Interviewer: Which surface does the nanobody cover on this target, an unannotated protein from Cryobacterium mannosilyticum?

Target: MRLLQRNKTHLLRGDRGGIALPNDGSLLGNLFESLVALTVRTAAQATGAHVAHLRTRNGDHEVDFIVEGDNGIVAFEVKLSGSIDDDDVKHLVWLRERLGGDLVDAVVITTGPTAYRRKDGIAVVPLALLGA

Starting nanobody: QVQLVESGGGLVQAGGSLRLSCAASGFTFSFKTMGWYRQAPGKEREFVAAIRLNEDIEYYADSVKGRFTISRDNAKNTVYLQMNSLKPEDTAVYYCAVSTTARILSRRYVLYWGQGTQVTVSS

This is the structural model for those sequences.
Amino acid sequence: MRLLQRNKTHLLRGDRGGIALPNDGSLLGNLFESLVALTVRTAAQATGAHVAHLRTRNGDHEVDFIVEGDNGIVAFEVKLSGSIDDDDVKHLVWLRERLGGDLVDAVVITTGPTAYRRKDGIAVVPLALLGA
Amino acid sequence: QVQLVESGGGLVQAGGSLRLSCAASGFTFSFKTMGWYRQAPGKEREFVAAIRLNEDIEYYADSVKGRFTISRDNAKNTVYLQMNSLKPEDTAVYYCAVSTTARILSRRYVLYWGQGTQVTVSS
Repeated sequence: MRLLQRNKTHLLRGDRGGIALPNDGSLLGNLFESLVALTVRTAAQATGAHVAHLRTRNGDHEVDFIVEGDNGIVAFEVKLSGSIDDDDVKHLVWLRERLGGDLVDAVVITTGPTAYRRKDGIAVVPLALLGA
Repeated sequence: QVQLVESGGGLVQAGGSLRLSCAASGFTFSFKTMGWYRQAPGKEREFVAAIRLNEDIEYYADSVKGRFTISRDNAKNTVYLQMNSLKPEDTAVYYCAVSTTARILSRRYVLYWGQGTQVTVSS
């Protein structure tokens, strides 16, 4: 995990001369999502769980990863940020209301320094703390 | 009893599109989730996409996200899989799958399977 964090830090500095930069924000976001997907899939495989992406038919809601295991379904959102507000968790809150007991937990994966639970019960977990 | 009839398979060139249909008949009122699995030669049957019938929530495997779209017709007990930007690695027998629960991402939760329809994507 620390190697991936160093790679993210290097990419965030833009050490390659800065000119490819019209897409730097979207490139960094796509890379972060890819690293999270690899981490989630690896953890799911280690526990025999299965991963899918979730969206609604009308497109109003999307959840990056749904992990189905023996104990139920866990939902994950991804945020390239150290801090989380209510808008960042809105799709997870919506999903919890719709799935009820089928959803065991809801998690936002971040670049922040610590894991914690929000007052609404949603877990916030740094990518660096996701591991096998 | 319950029958699931797939259609729409065939041969298509890479980059092309196909639309699969699965028509369900029989005692279908207990169905909660319908979707698609696929099996390539020598591989295990794998999840592709599903829809929760009451909530209209769609699930997609990573390998098909953004290329495939699942939908349903409430009046016909039918689900569809629109497959766009097809690749040779999408070549497989595609199976309609039904669960009476929210769980369908593992084969063990699938209660009913269709007979399968072949999709072949040539390069």

Designer: Numbering each chain sequentially, it covers the target strand from His50 to Thr56, the neighbouring strand and loop around Glu68 and Asp70, and a helix bearing Trp94, Arg98 and Leu99. All structures and binding effects here are computed, not measured.

Interviewer: The first trial makes the changes E55D and Y109K. Binder Glu55 grazes target Arg98, and binder Tyr109 rests on target Glu68. Does binding go down?

Designer: Yes, predicted binding falls sharply. Asp55 forms a salt bridge with target Arg98, but Lys109 finds no lasting partner, and binder Asp56 loses its backbone hydrogen bond to target Arg57. The losses seem to outweigh the gains. The start remains the incumbent, our best design so far.

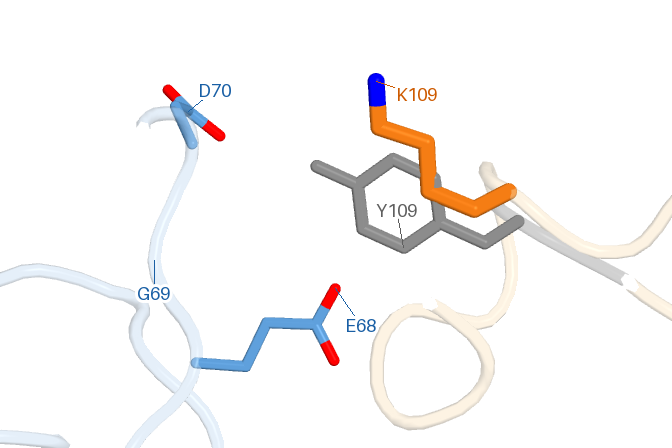
Y109K near target Glu68 and Asp70, with the old side chain gray, the new one orange and target residues blue. These views use one predicted model apiece and draw its polar contacts as dashes; the text follows the consensus of the predictions, so the two can differ.

Interviewer: Binder Asp56 has a backbone bond and a salt bridge with target Arg57, and binder Arg108 pairs with target Asp70. Do D56G and R108N bind more strongly than the incumbent?

Designer: No, modelled binding weakens greatly, with no reliable placement on the target. Each change removes a charge pair, so either could be responsible.

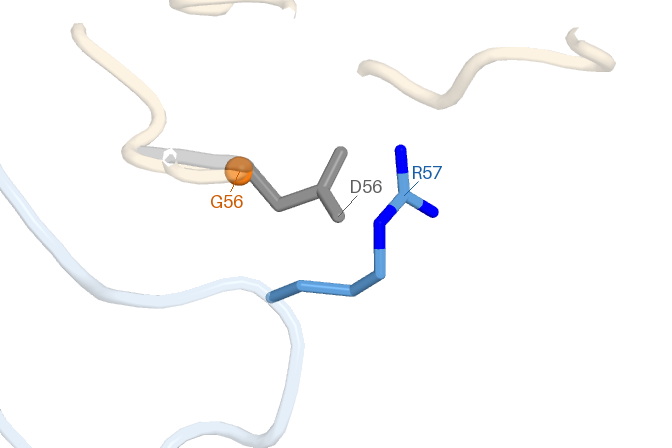
D56G beside target Arg57.

Interviewer: Binder Glu58 makes a backbone bond and a salt bridge with target Arg55 and touches Arg57. Binder Tyr59 lies against target Leu54 and Ile66. How do E58W and Y59H alter the interaction?

Designer: It is predicted to be greatly diminished, and the docking becomes uncertain. Tryptophan cannot balance the arginines' charge, and histidine probably suits the hydrophobic patch less well.

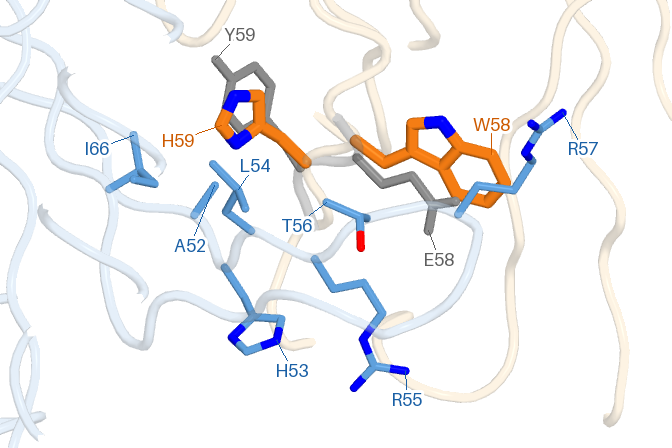
E58W and Y59H near target Leu54, Arg55, Arg57 and Ile66.

Interviewer: Besides Tyr59, there is binder Arg103, which touches target Glu68 and bonds to the Asp70 backbone. If I introduce Y59W and R103F, does binding go down?

Designer: Yes, it is expected to drop. Trp59 shifts from target Leu54 to Ala52, keeping Ile66. Phe103 touches target Glu68, Gly72, Ile73 and Asp102, but its ring cannot donate a hydrogen bond. Binder Asp56 and Asp62 also lose hydrogen bonds, which the added packing apparently cannot repay.

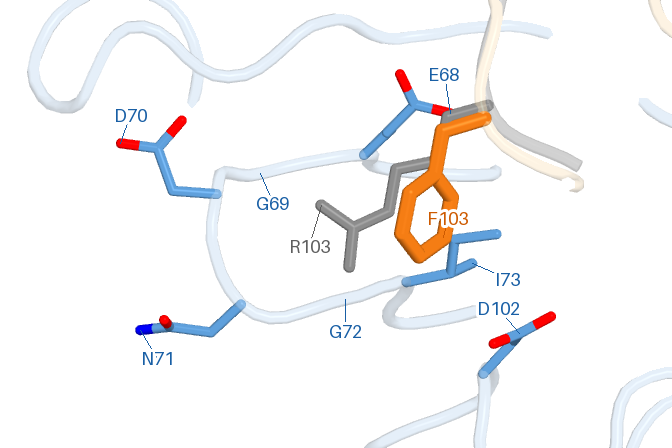
R103F among target Glu68, Asp70, Gly72, Ile73 and Asp102.

Interviewer: Binder Asp56 still holds target Arg57, and Tyr109 target Glu68. After D56K and Y109P, is binding lower?

Designer: Yes, far lower in the prediction. Lys56 only brushes target Thr56, and Pro109 scarcely reaches Glu68. Lysine probably repels the arginine that aspartate attracted, though proline may also distort CDR3.

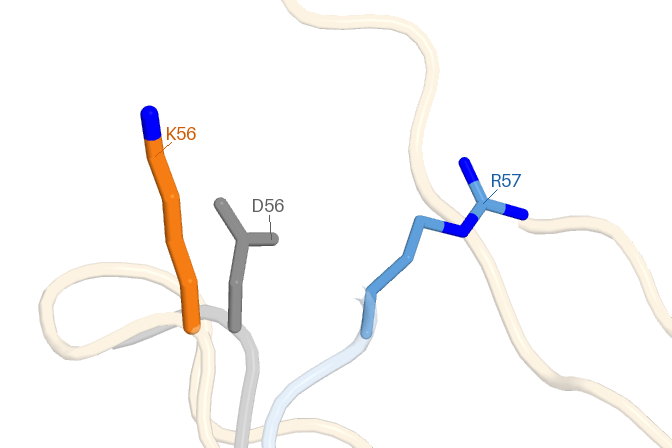
D56K beside target Arg57.

Interviewer: Does E58A alone, removing the binder acid that meets target Arg55 and Arg57, bring stronger binding?

Designer: No, computed binding is much weaker, and no dependable binding position emerges. Alanine could still make the backbone bond, so this trial points to the acidic side chain itself.

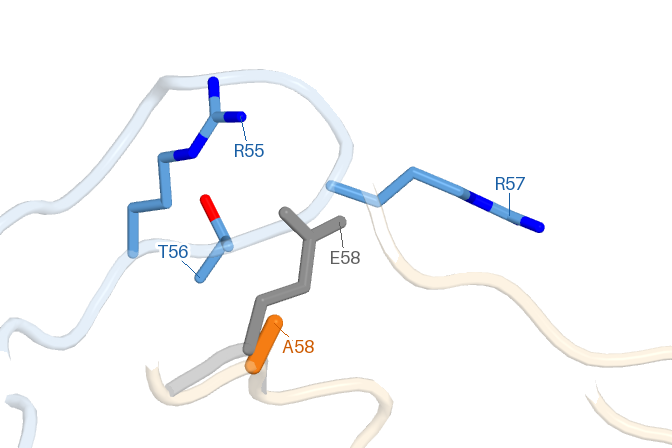
E58A near target Arg55 and Arg57.

Interviewer: Binder Ile104 and Ser106 both hydrogen-bond to target Glu68 through their backbones. What do I104F and S106L do to the interaction?

Designer: They enhance it in the prediction, and both enter the incumbent. Phe104 keeps its bond, while Leu106 settles against target His50, Glu68 and Gly69. Binder Arg103 gains a salt bridge to Glu68 and a bond to the Gly69 backbone, though Tyr109 leaves Glu68. Leucine plausibly covers surface that serine cannot, but the credit belongs to the pair.

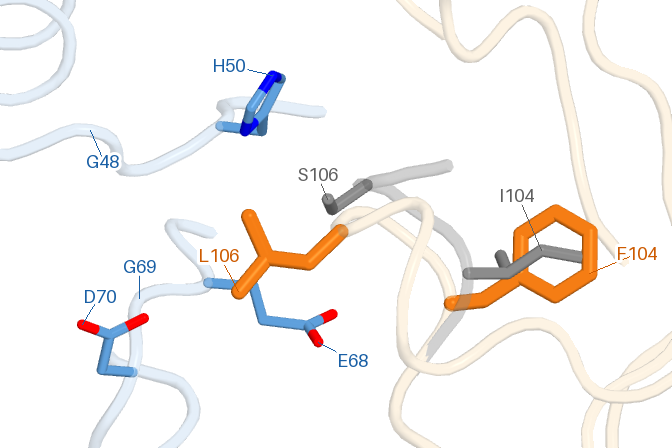
S106L and I104F near target His50, Glu68 and Gly69.

Interviewer: Binder Asn54 has no lasting target contact, and Arg108 pairs with target Asp70. If I introduce N54K and R108S, does binding go down?

Designer: Yes, predicted binding drops steeply. Neither new residue holds the target, and binder Ile57 slips off target Arg98. Losing the Asp70 salt bridge is a likely cause, although Lys54 may contribute.

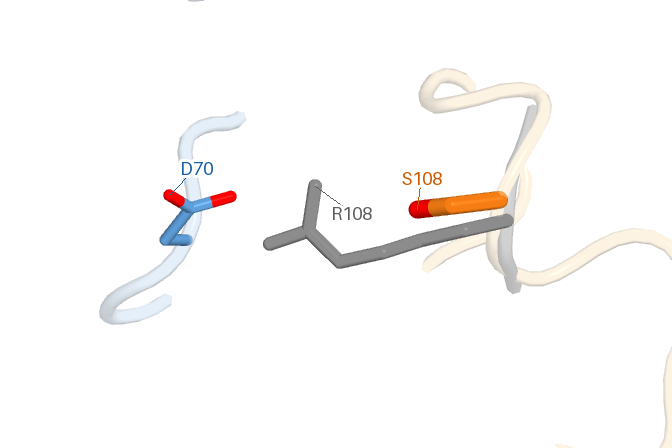
R108S near target Asp70.

Interviewer: Binder Tyr59 sits on target Leu54 and Ile66, and Phe104 bonds to Glu68 by its backbone. Is binding reduced after Y59W and F104S?

Designer: Yes, heavily in the model, which cannot place the nanobody with confidence. Tryptophan may be too bulky for that patch, or serine may support CDR3 poorly.

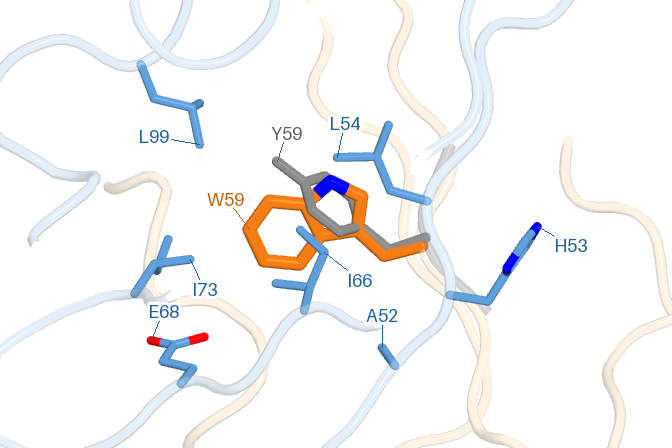
Y59W near target Ala52, Leu54 and Ile66.

Interviewer: Binder Leu105 nestles against target His50, Ala52 and Glu68, with a backbone bond to the last. Does L105V beat the incumbent?

Designer: No, predicted binding weakens. Valine keeps those partners, but binder Arg103 loses its Glu68 salt bridge and its contact with target Gly72. A shorter side chain, branched near the backbone, probably seats the loop differently.

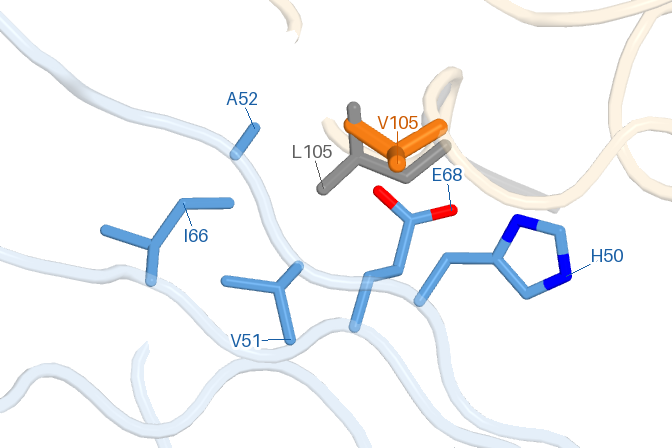
L105V against target His50, Ala52 and Glu68.

Interviewer: Binder Thr33, in CDR1, makes no regular contact with the target. How does T33M alter the interaction?

Designer: The modelled interaction is enhanced, so Met33 joins the incumbent. It stays clear of the target too, while binder Arg52 regains a salt bridge with target Asp102. The effect may be indirect; no contact of its own explains it.

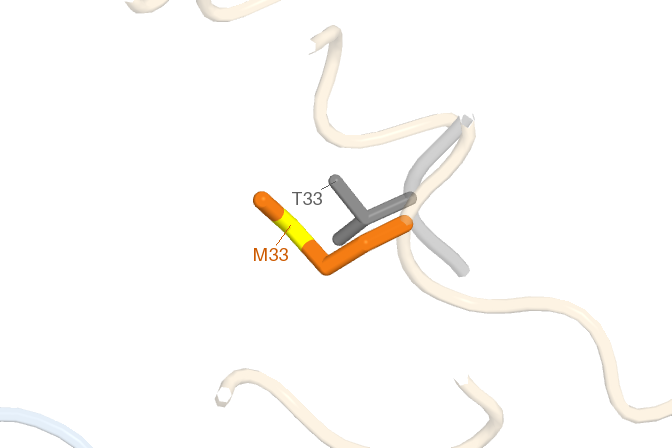
T33M, with no target residue close enough to be drawn.

Interviewer: Binder Lys32 just reaches target Asp102, and Glu55 grazes target Arg98. If I introduce K32F and E55Q, does binding go down?

Designer: Yes, it is predicted to drop. Phe32 has no stable partner, Gln55 leans on Arg98, and binder Arg103 leaves target Gly72. Both changes remove a charge near an opposite one, which may cost attraction.

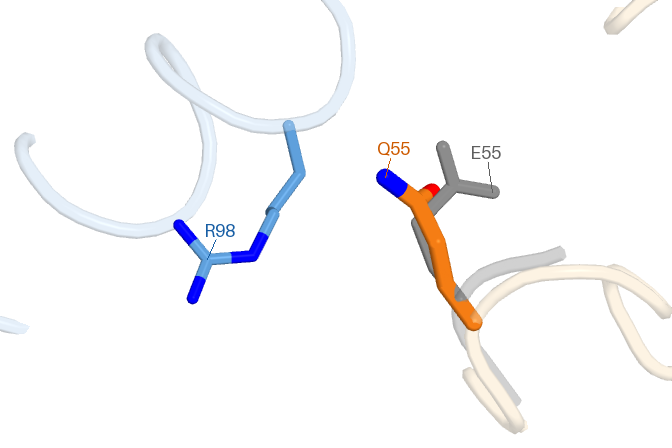
E55Q beside target Arg98.

Interviewer: Binder Ala102 touches target Asp102, and binder Leu106 covers target His50, Glu68 and Gly69. After A102L and L106M, is binding lower?

Designer: No, computed binding rises, and both are carried forward. Leu102 reaches target Leu99, while Met106 keeps its predecessor's partners. Binder Arg52 trades target Leu99 and Asp102 for a bond to the Arg98 backbone, and binder Glu55 forms a salt bridge with that arginine. A better fit against the helix is plausible, though neither change is isolated.

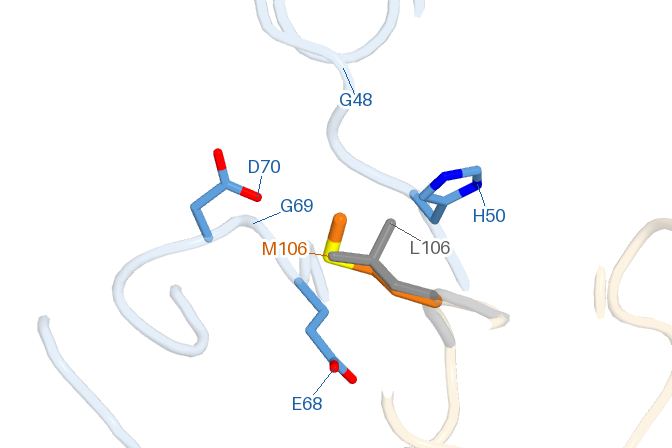
L106M near target His50, Glu68 and Gly69.

Interviewer: Does Y59F, at the binder ring lying on target Leu54 and Ile66, bind more strongly than the incumbent?

Designer: No, predicted binding is about equal, so Tyr59 stays. Phenylalanine touches the same residues, suggesting that the hydroxyl adds little.

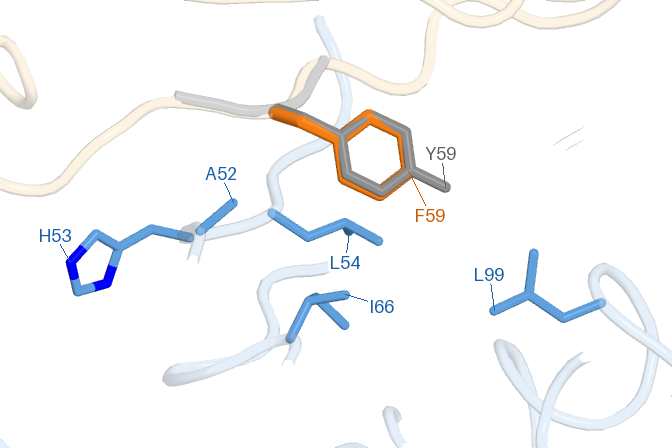
Y59F against target Leu54 and Ile66.

Interviewer: Binder Arg103 now pairs with target Glu68, bonds to the Gly69 backbone and touches Gly72, Ile73 and Asp102. Binder Leu105 covers target His50, Ala52 and Glu68. How do R103K and L105S alter the interaction?

Designer: It is expected to be greatly diminished, with no trustworthy arrangement of the complex. Lysine keeps the charge but lacks arginine's broad hydrogen-bonding head, and serine gives up hydrophobic bulk. Either could explain it.

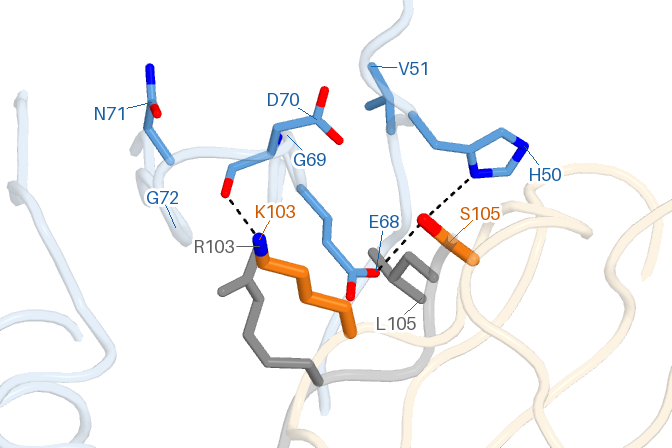
R103K and L105S near target His50, Glu68, Gly69 and Gly72.

Interviewer: Binder Phe104 keeps its backbone bond to target Glu68, and Tyr109 now bonds to the target's Asp70 backbone. If I introduce F104W and Y109R, does binding go down?

Designer: Yes, it drops sharply in the prediction. Trp104 retains the bond, but Arg109 merely skims Glu68 and Asp70, and binder Arg103 comes away from target Gly72 and Ile73. A positive charge near acids seems insufficient without the right geometry.

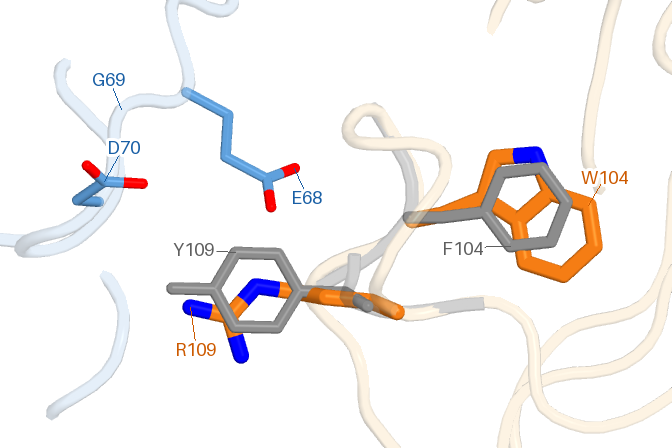
Y109R and F104W near target Glu68 and Asp70.

Interviewer: Which design is best overall?

Designer: The one carrying T33M, A102L, I104F and methionine in place of Ser106. It is predicted to bind far better than the start, with a confidently modelled interface.

Final nanobody: QVQLVESGGGLVQAGGSLRLSCAASGFTFSFKMMGWYRQAPGKEREFVAAIRLNEDIEYYADSVKGRFTISRDNAKNTVYLQMNSLKPEDTAVYYCAVSTTLRFLMRRYVLYWGQGTQVTVSS

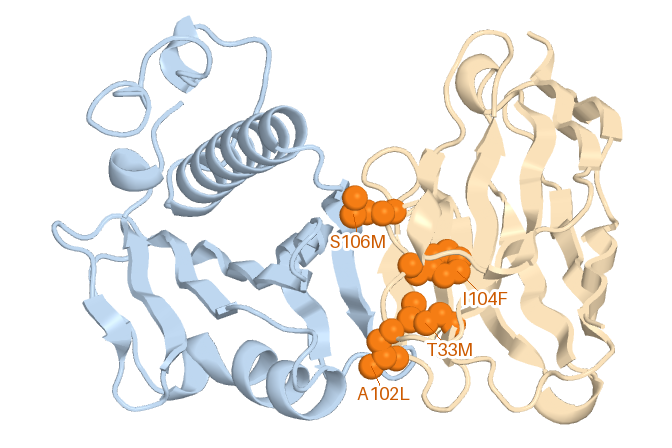
The final complex, with the target pale blue, the binder pale orange and side chains that differ from the start as orange spheres.

Interviewer: What does this target want from a binder?

Designer: The predictions favor backbone pairing along target His53, Arg55 and Arg57, supplied by binder Tyr60, Glu58 and Asp56. They favor acids facing those arginines, most clearly Glu58, and a tyrosine or phenylalanine at binder position 59 over target Leu54 and Ile66.

In CDR3, they favor Arg103 and Arg108 facing target Glu68 and Asp70, and leucine over valine at 105. The best design also has Phe104, a long hydrophobic side chain at 106 beside target His50, Leu102 against target Leu99, and Met33 away from the target.

The predictions argue against removing those charge pairs or shrinking Leu105. Tryptophan at 59 or 104 and replacements for Tyr109 also fare poorly, although each appears only alongside another change.